# Design review: a minibinder for a Klebsiella FadR/GntR regulator

The starting design is a 93-residue minibinder that lays its first two helices against a FadR/GntR family transcriptional regulator from Klebsiella.

Target sequence, possibly a single domain: MPLPAQSQPEEEFSLKSLILARQAFEGLLAEMAVRNGSEDQRTELMDIMRDLTQLNTNDEKFLSEDKRFHLMIGEMSGNEVLRDMMDNLWNKRTSSCFVRLESHYAQVDFPVALQQDHHDIAMAIVDRDPVRARECMERHLQHVYDRLFSNS

Starting binder: NAREKLFKLIRKNVKFGADLLAEMMKAGDKKYSLNLKIDVAEFLIHNNKRFYEKIKDKEGSEDLLKFIEENIEIAKNSLKELKKKKEERKAKQ

The predicted pose of the binder on its target:
Amino acid sequence: MPLPAQSQPEEEFSLKSLILARQAFEGLLAEMAVRNGSEDQRTELMDIMRDLTQLNTNDEKFLSEDKRFHLMIGEMSGNEVLRDMMDNLWNKRTSSCFVRLESHYAQVDFPVALQQDHHDIAMAIVDRDPVRARECMERHLQHVYDRLFSNS
Amino acid sequence: NAREKLFKLIRKNVKFGADLLAEMMKAGDKKYSLNLKIDVAEFLIHNNKRFYEKIKDKEGSEDLLKFIEENIEIAKNSLKELKKKKEERKAKQ
């Protein structure tokens, strides 16, 4: 079932709202990934996590590998509609000028916590701990939010 | 020295953000959406405050701190105008 390909300009969501929506949704998807993911998918997730944690946040490949990681967890939810909704959320995140601004600022303040977050999420899923997987994902997206907008 | 490198990098980043926001405020909403402009202004306020705090006690920071403060105030004023425009647009729907 195809979803609408575009949103109205006047109804564009803020990045703040988008991150908070991702926090709730991806927390649920991480929990489902524990319950529904296959062994092959867990192996692939670990490979993606290892590739991702070797990158600095200002690396050109970071955003694409971060996307791979999160979309893999959506795939592991076992529900193709939820995976598609996840993909649609990520498509809203792609403004190149904001990404470039974020990359410049990251040169001064390099957030090591994000690399640990990805590791913790992947390990919770591989260890089949659904509550921890949800909590680790929610905490990760709180760190993402706080790095960009909130006091920390 | 490391302090001079840090100050140069901070100044470069604050200038980059200020130039981007200035361009966005001049441009129409078709090039940069209203929500994107708001996100950038909020990002700049938050992160330039972090730069300020990082260097406020370092020797020789006075001119850079002034530059940072000025750009925080510009971003705050821009944000106020953008939020007002957003509310006006919402009221016309």

Binder helix 1 follows the target from C97 to V108. Helix 2 places F43 among target F98, L101, Y105 and L148, and also reaches the target segments E12–K16 and D146–S150.

All structures and binding changes here are computed predictions, unconfirmed by experiment. Each candidate makes one or more swaps in the template, the best design so far, and is compared with it.

## Candidate 1: Y32→E

Y32→E lowers predicted affinity. The binder's loop tyrosine rests on target C97, whereas glutamate finds no lasting partner, and binder E42 also leaves target F149. Uncovering the cysteine may be the cost. The starting design remains the template.

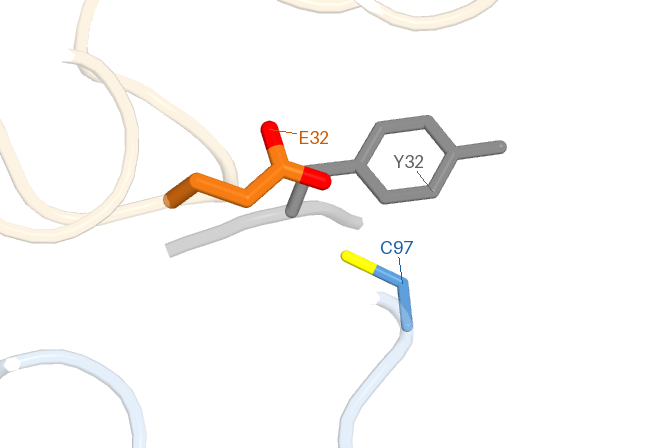
Y32→E beside target C97, with the old side chain gray, the new one orange and the target blue. Each close-up shows one of several predicted models, with close polar atoms joined by dashes; the discussion ignores those that don't recur across predictions.

## Candidate 2: F43→W

With F43→W, predicted affinity is far lower, and the swap is dropped. Tryptophan keeps the same target neighbours: F98, L101, E102, Y105 and L148. Nearby, however, binder N13 and N47 lose hydrogen bonds and binder L44 leaves target L101. The larger ring probably wedges the surfaces apart.

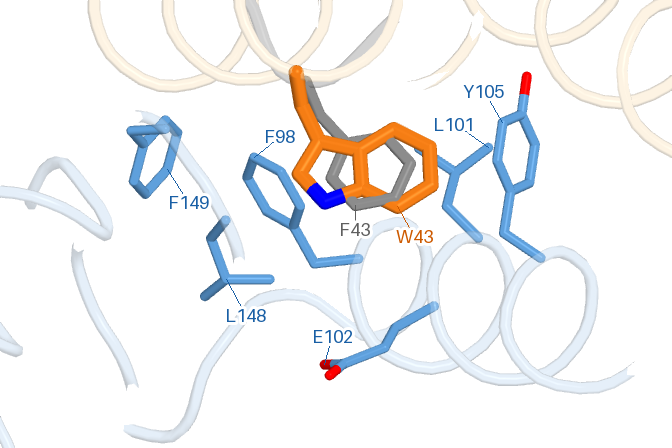
F43→W among target F98, L101, Y105 and L148.

## Candidate 3: N13→H + F16→E + H46→W

Predicted affinity is lower for N13→H + F16→E + H46→W, so the template stands. On helix 1, H13 trades hydrogen bonds with target H104 and Y105 for one with Q107, while binder E16 bonds to target H104 but abandons R100 and L101. On helix 2, W46 lacks histidine's bonds to the target backbone. Any of these losses could contribute.

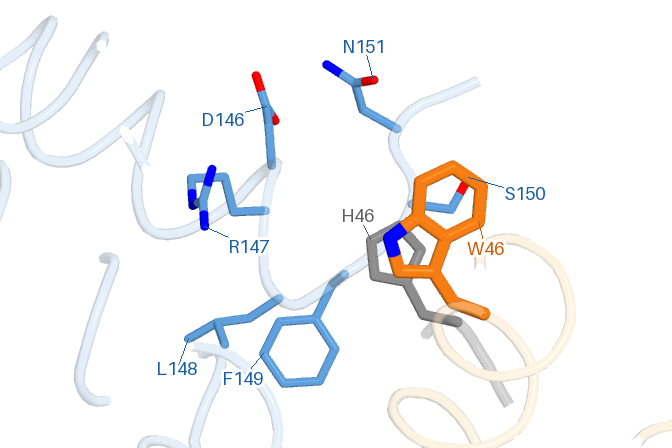
H46→W beside target D146–N151.

## Candidate 4: F16→Y + H46→F

F16→Y + H46→F leaves predicted affinity about the same and is not adopted. Binder Y16 retains target L101 and H104 but loses R100. Binder F46 gives up backbone hydrogen bonds and lies against target R147, L148 and S150. Both rings may be tolerated, or their effects may cancel.

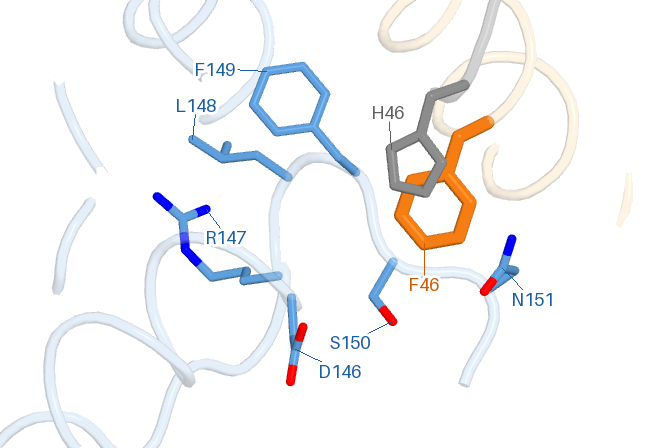
H46→F beside target D146–N151.

## Candidate 5: N35→D + N48→S

N35→D + N48→S gives lower predicted affinity and is set aside. Both helix 2 asparagines make hydrogen bonds, N35 to the backbone of target E12 and N48 to target Y105. Their replacements only graze the target, plausibly because aspartate lacks the amide donor and serine is too short.

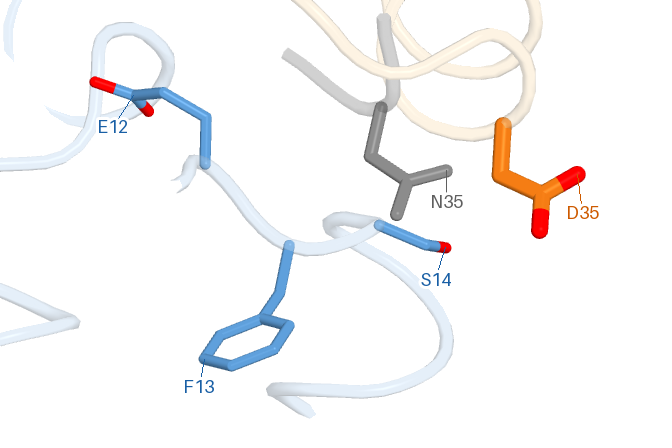
N35→D near target E12, F13 and S14.

## Candidate 6: D39→W + F51→S + K54→R

Predicted affinity falls with D39→W + F51→S + K54→R, and none of these helix 2 swaps is kept. Binder W39 reaches target L148 and F149 but loses aspartate's bond to the L15 backbone. Binder S51 no longer covers target Y105 and V108. A new salt bridge from binder R54 to target D109 apparently cannot compensate.

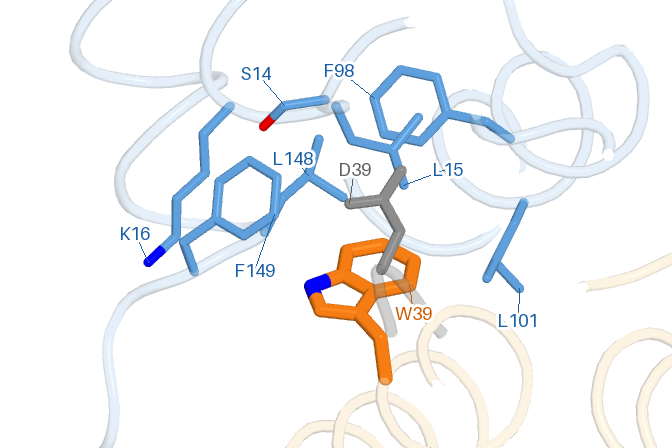
D39→W among target L15, F98, L148 and F149.

## Candidate 7: N13→W + G17→F + S33→H

For N13→W + G17→F + S33→H, predicted affinity is far lower, and the template is unchanged. The binder cannot be placed reliably, so no new contacts explain the result. Crowding is one possibility: in the template, binder N13 sits against target H104 and Y105, and binder G17 skims target L101.

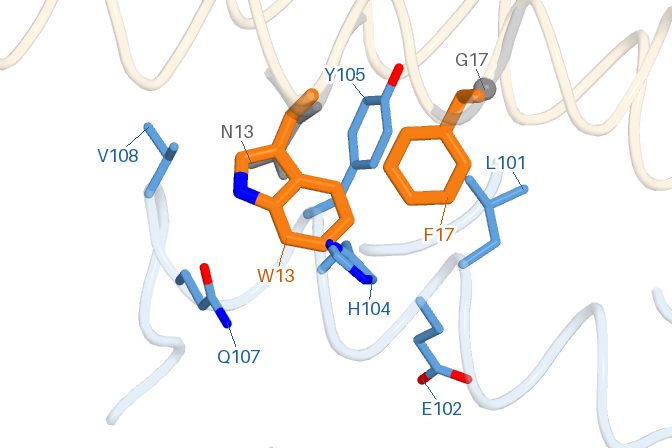
N13→W + G17→F, overlaid on the template's pose, near target L101, H104 and Y105.

## Candidate 8: F16→E + N35→L + V40→F

F16→E + N35→L + V40→F sharply lowers predicted affinity and is discarded. Binder E16 retains only target H104, binder L35 cannot donate the bond to target E12, and binder F40 meets target L101 but loses F98. Binder R50 also approaches the like charge of target R147. Disrupted hydrophobic packing seems likely, though no single swap can be blamed.

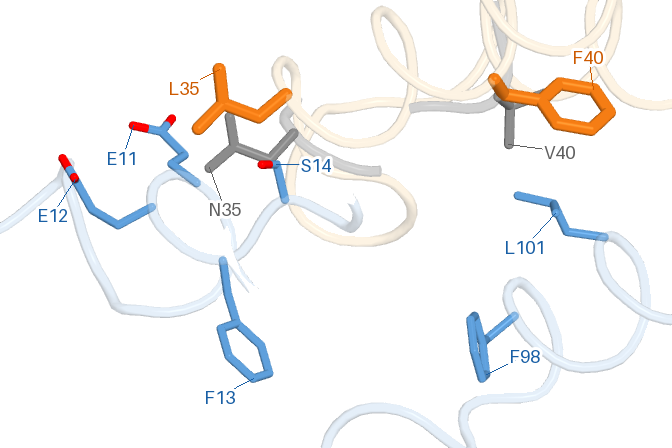
N35→L + V40→F near target E12, S14, F98 and L101.

## Candidate 9: L6→D + Y32→H

Lower predicted affinity follows L6→D + Y32→H, so neither is retained. Helix 1 loses the faint contact of L6 with target V108, and binder H32 only brushes target E12 and C97. As in candidate 1, losing the tyrosine's packing may matter, although binder M24 now meets that cysteine.

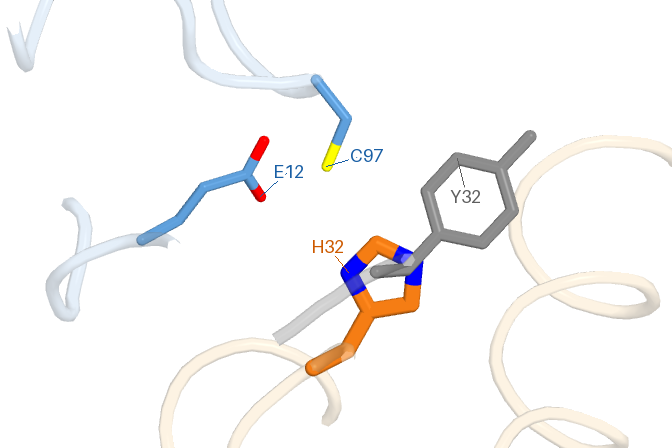
Y32→H near target E12 and C97.

## Candidate 10: S33→Y + E42→G

Predicted affinity is much lower with S33→Y + E42→G, and the pair is dropped. The modelled placement is too uncertain to supply an explanation. Glycine necessarily removes the salt bridge to target K16 and may loosen helix 2, while tyrosine adds bulk near target E12.

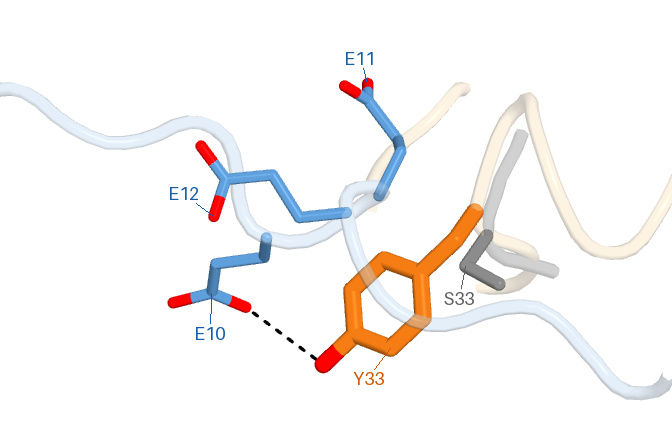
S33→Y beside target E10, E11 and E12.

## Candidate 11: E42→Y + F43→Y

E42→Y + F43→Y has lower predicted affinity than the template, which stays. Binder Y43 keeps most of its packing and hydrogen-bonds to target E102, but binder Y42 forfeits the salt bridge to target K16. The lost charge pair, or the cost of burying a hydroxyl, could outweigh the new bond.

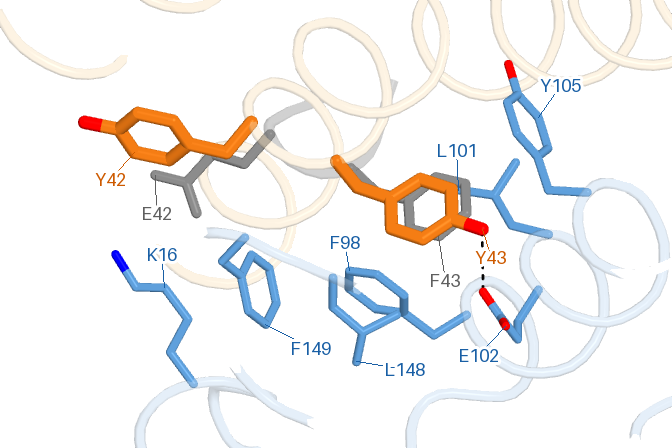
E42→Y + F43→Y near target K16, F98, E102 and F149.

## Candidate 12: F16→H + Y32→W + D39→R

F16→H + Y32→W + D39→R reduces predicted affinity and goes no further. Binder W32 keeps target C97 and adds E10, but binder H16 holds only target L101. Binder R39 loses target S14 and L15, suggesting that a long cation cannot replace a short hydrogen-bond acceptor beside this backbone.

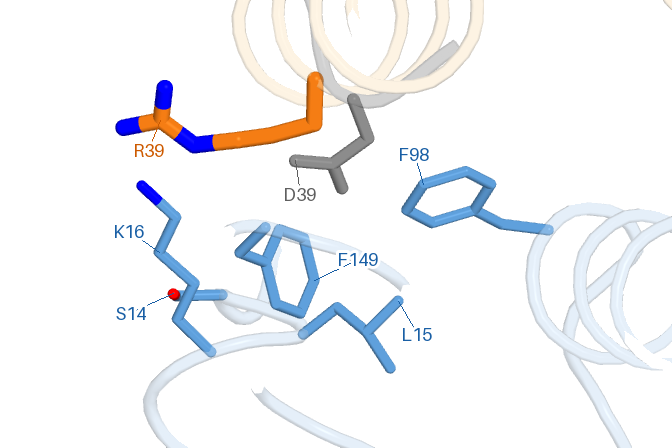
D39→R near target S14, L15, K16 and F98.

## Candidate 13: N13→Y + F43→M

With N13→Y + F43→M, predicted affinity is lower, leaving the template in place. Binder Y13 reaches target Q107 and V108 but loses the bonds to H104 and Y105. Binder M43 gains target F149 while losing F98 and E102; a flexible chain may fill this aromatic pocket less well than a ring.

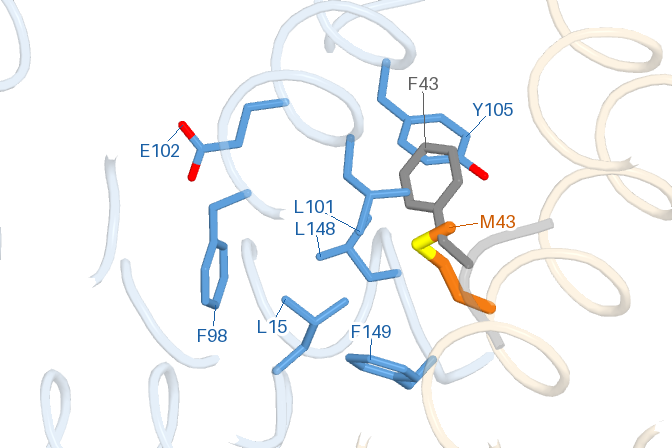
F43→M among target F98, L101, Y105, L148 and F149.

## Candidate 14: N13→T

N13→T raises predicted affinity, and this candidate becomes the template. Threonine gives up asparagine's hydrogen bonds, stays against target H104 and Y105, and adds V108. The lone swap accounts for the gain, perhaps because a compact, methyl-bearing side chain suits this partly hydrophobic spot better than an amide.

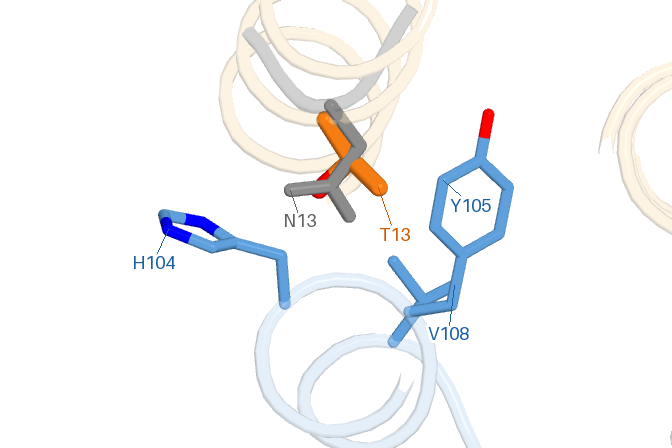
N13→T beside target H104, Y105 and V108.

## Candidate 15: H46→F + N47→Q + K86→Y

Predicted affinity is higher with H46→F + N47→Q + K86→Y, and all three join T13 in the template. Binder F46 keeps histidine's packing against target L148, F149 and S150, without its bonds to the D146 and R147 backbone. Binder Q47, longer than asparagine, still meets target Y105 and adds backbone bonds to R147 and L148. Y86, on helix 3, makes no persistent target contact. Glutamine may take over the hydrogen bonding, but its contribution is not isolated.

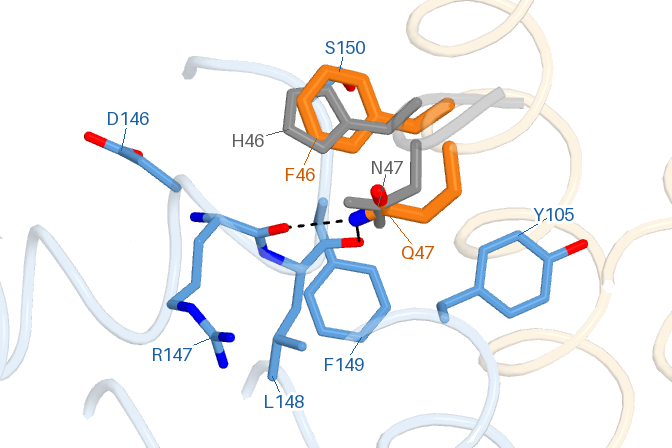
H46→F + N47→Q near target Y105 and D146–S150.

## Candidate 16: Y32→E + L36→F

Y32→E + L36→F yields higher predicted affinity, and both are kept. F36, on helix 2, retains leucine's contacts with target C97 and F98 and extends to E12 and F13. Binder position 32 moves from target C97 to E12. Since Y32→E alone lowers predicted affinity in the starting design, the broader ring may make the tyrosine dispensable, though the template has changed too.

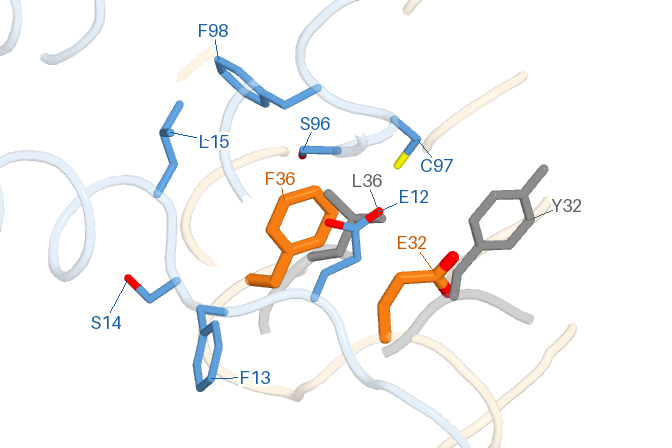
Y32→E + L36→F near target E12, F13, C97 and F98.

## The resulting design

Candidate 16 is the best overall, with far higher predicted affinity than the start and a confidently modelled interface. It carries N13→T + Y32→E + L36→F + H46→F + N47→Q + K86→Y.

Final binder: NAREKLFKLIRKTVKFGADLLAEMMKAGDKKESLNFKIDVAEFLIFQNKRFYEKIKDKEGSEDLLKFIEENIEIAKNSLKELKKKYEERKAKQ

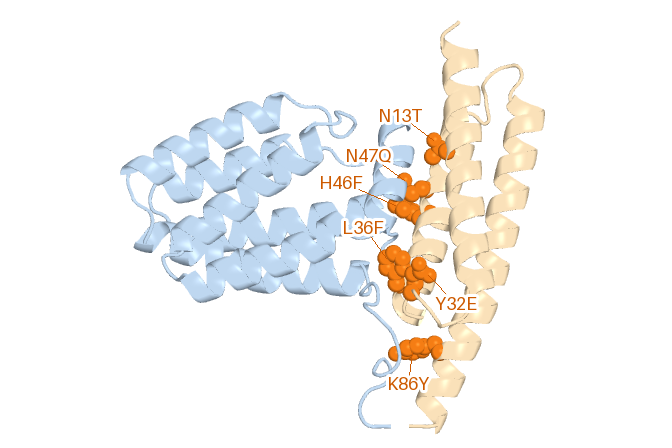
The final complex, with the target pale blue, the binder pale orange and side chains that differ from the start as orange spheres.

## What this target wants from a binder

The predictions favor closely fitted hydrophobic cover for target F98, L101, Y105 and L148, centred on binder F43 and supported by F16, F36, V40, L44 and F51. Tryptophan at binder position 43 is strongly disfavored. Position 13 favors compact threonine; every candidate with a ring there has lower predicted affinity, though always alongside other swaps.

Around that core, the favored design uses binder D39 and Q47 to hydrogen-bond to target backbone, with binder F46 packed alongside Q47. Binder N48 bonds to target Y105, binder E42 pairs with target K16, and binder R50 and K54 pair with target D109.

The predictions argue against glutamate at binder position 16, bulky residues at 39, removing the acid at 42, and giving up Y32's packing without a larger neighbour such as F36. Most of this evidence comes from combined swaps, so a residue disfavored in one template can merit another try once its neighbours change.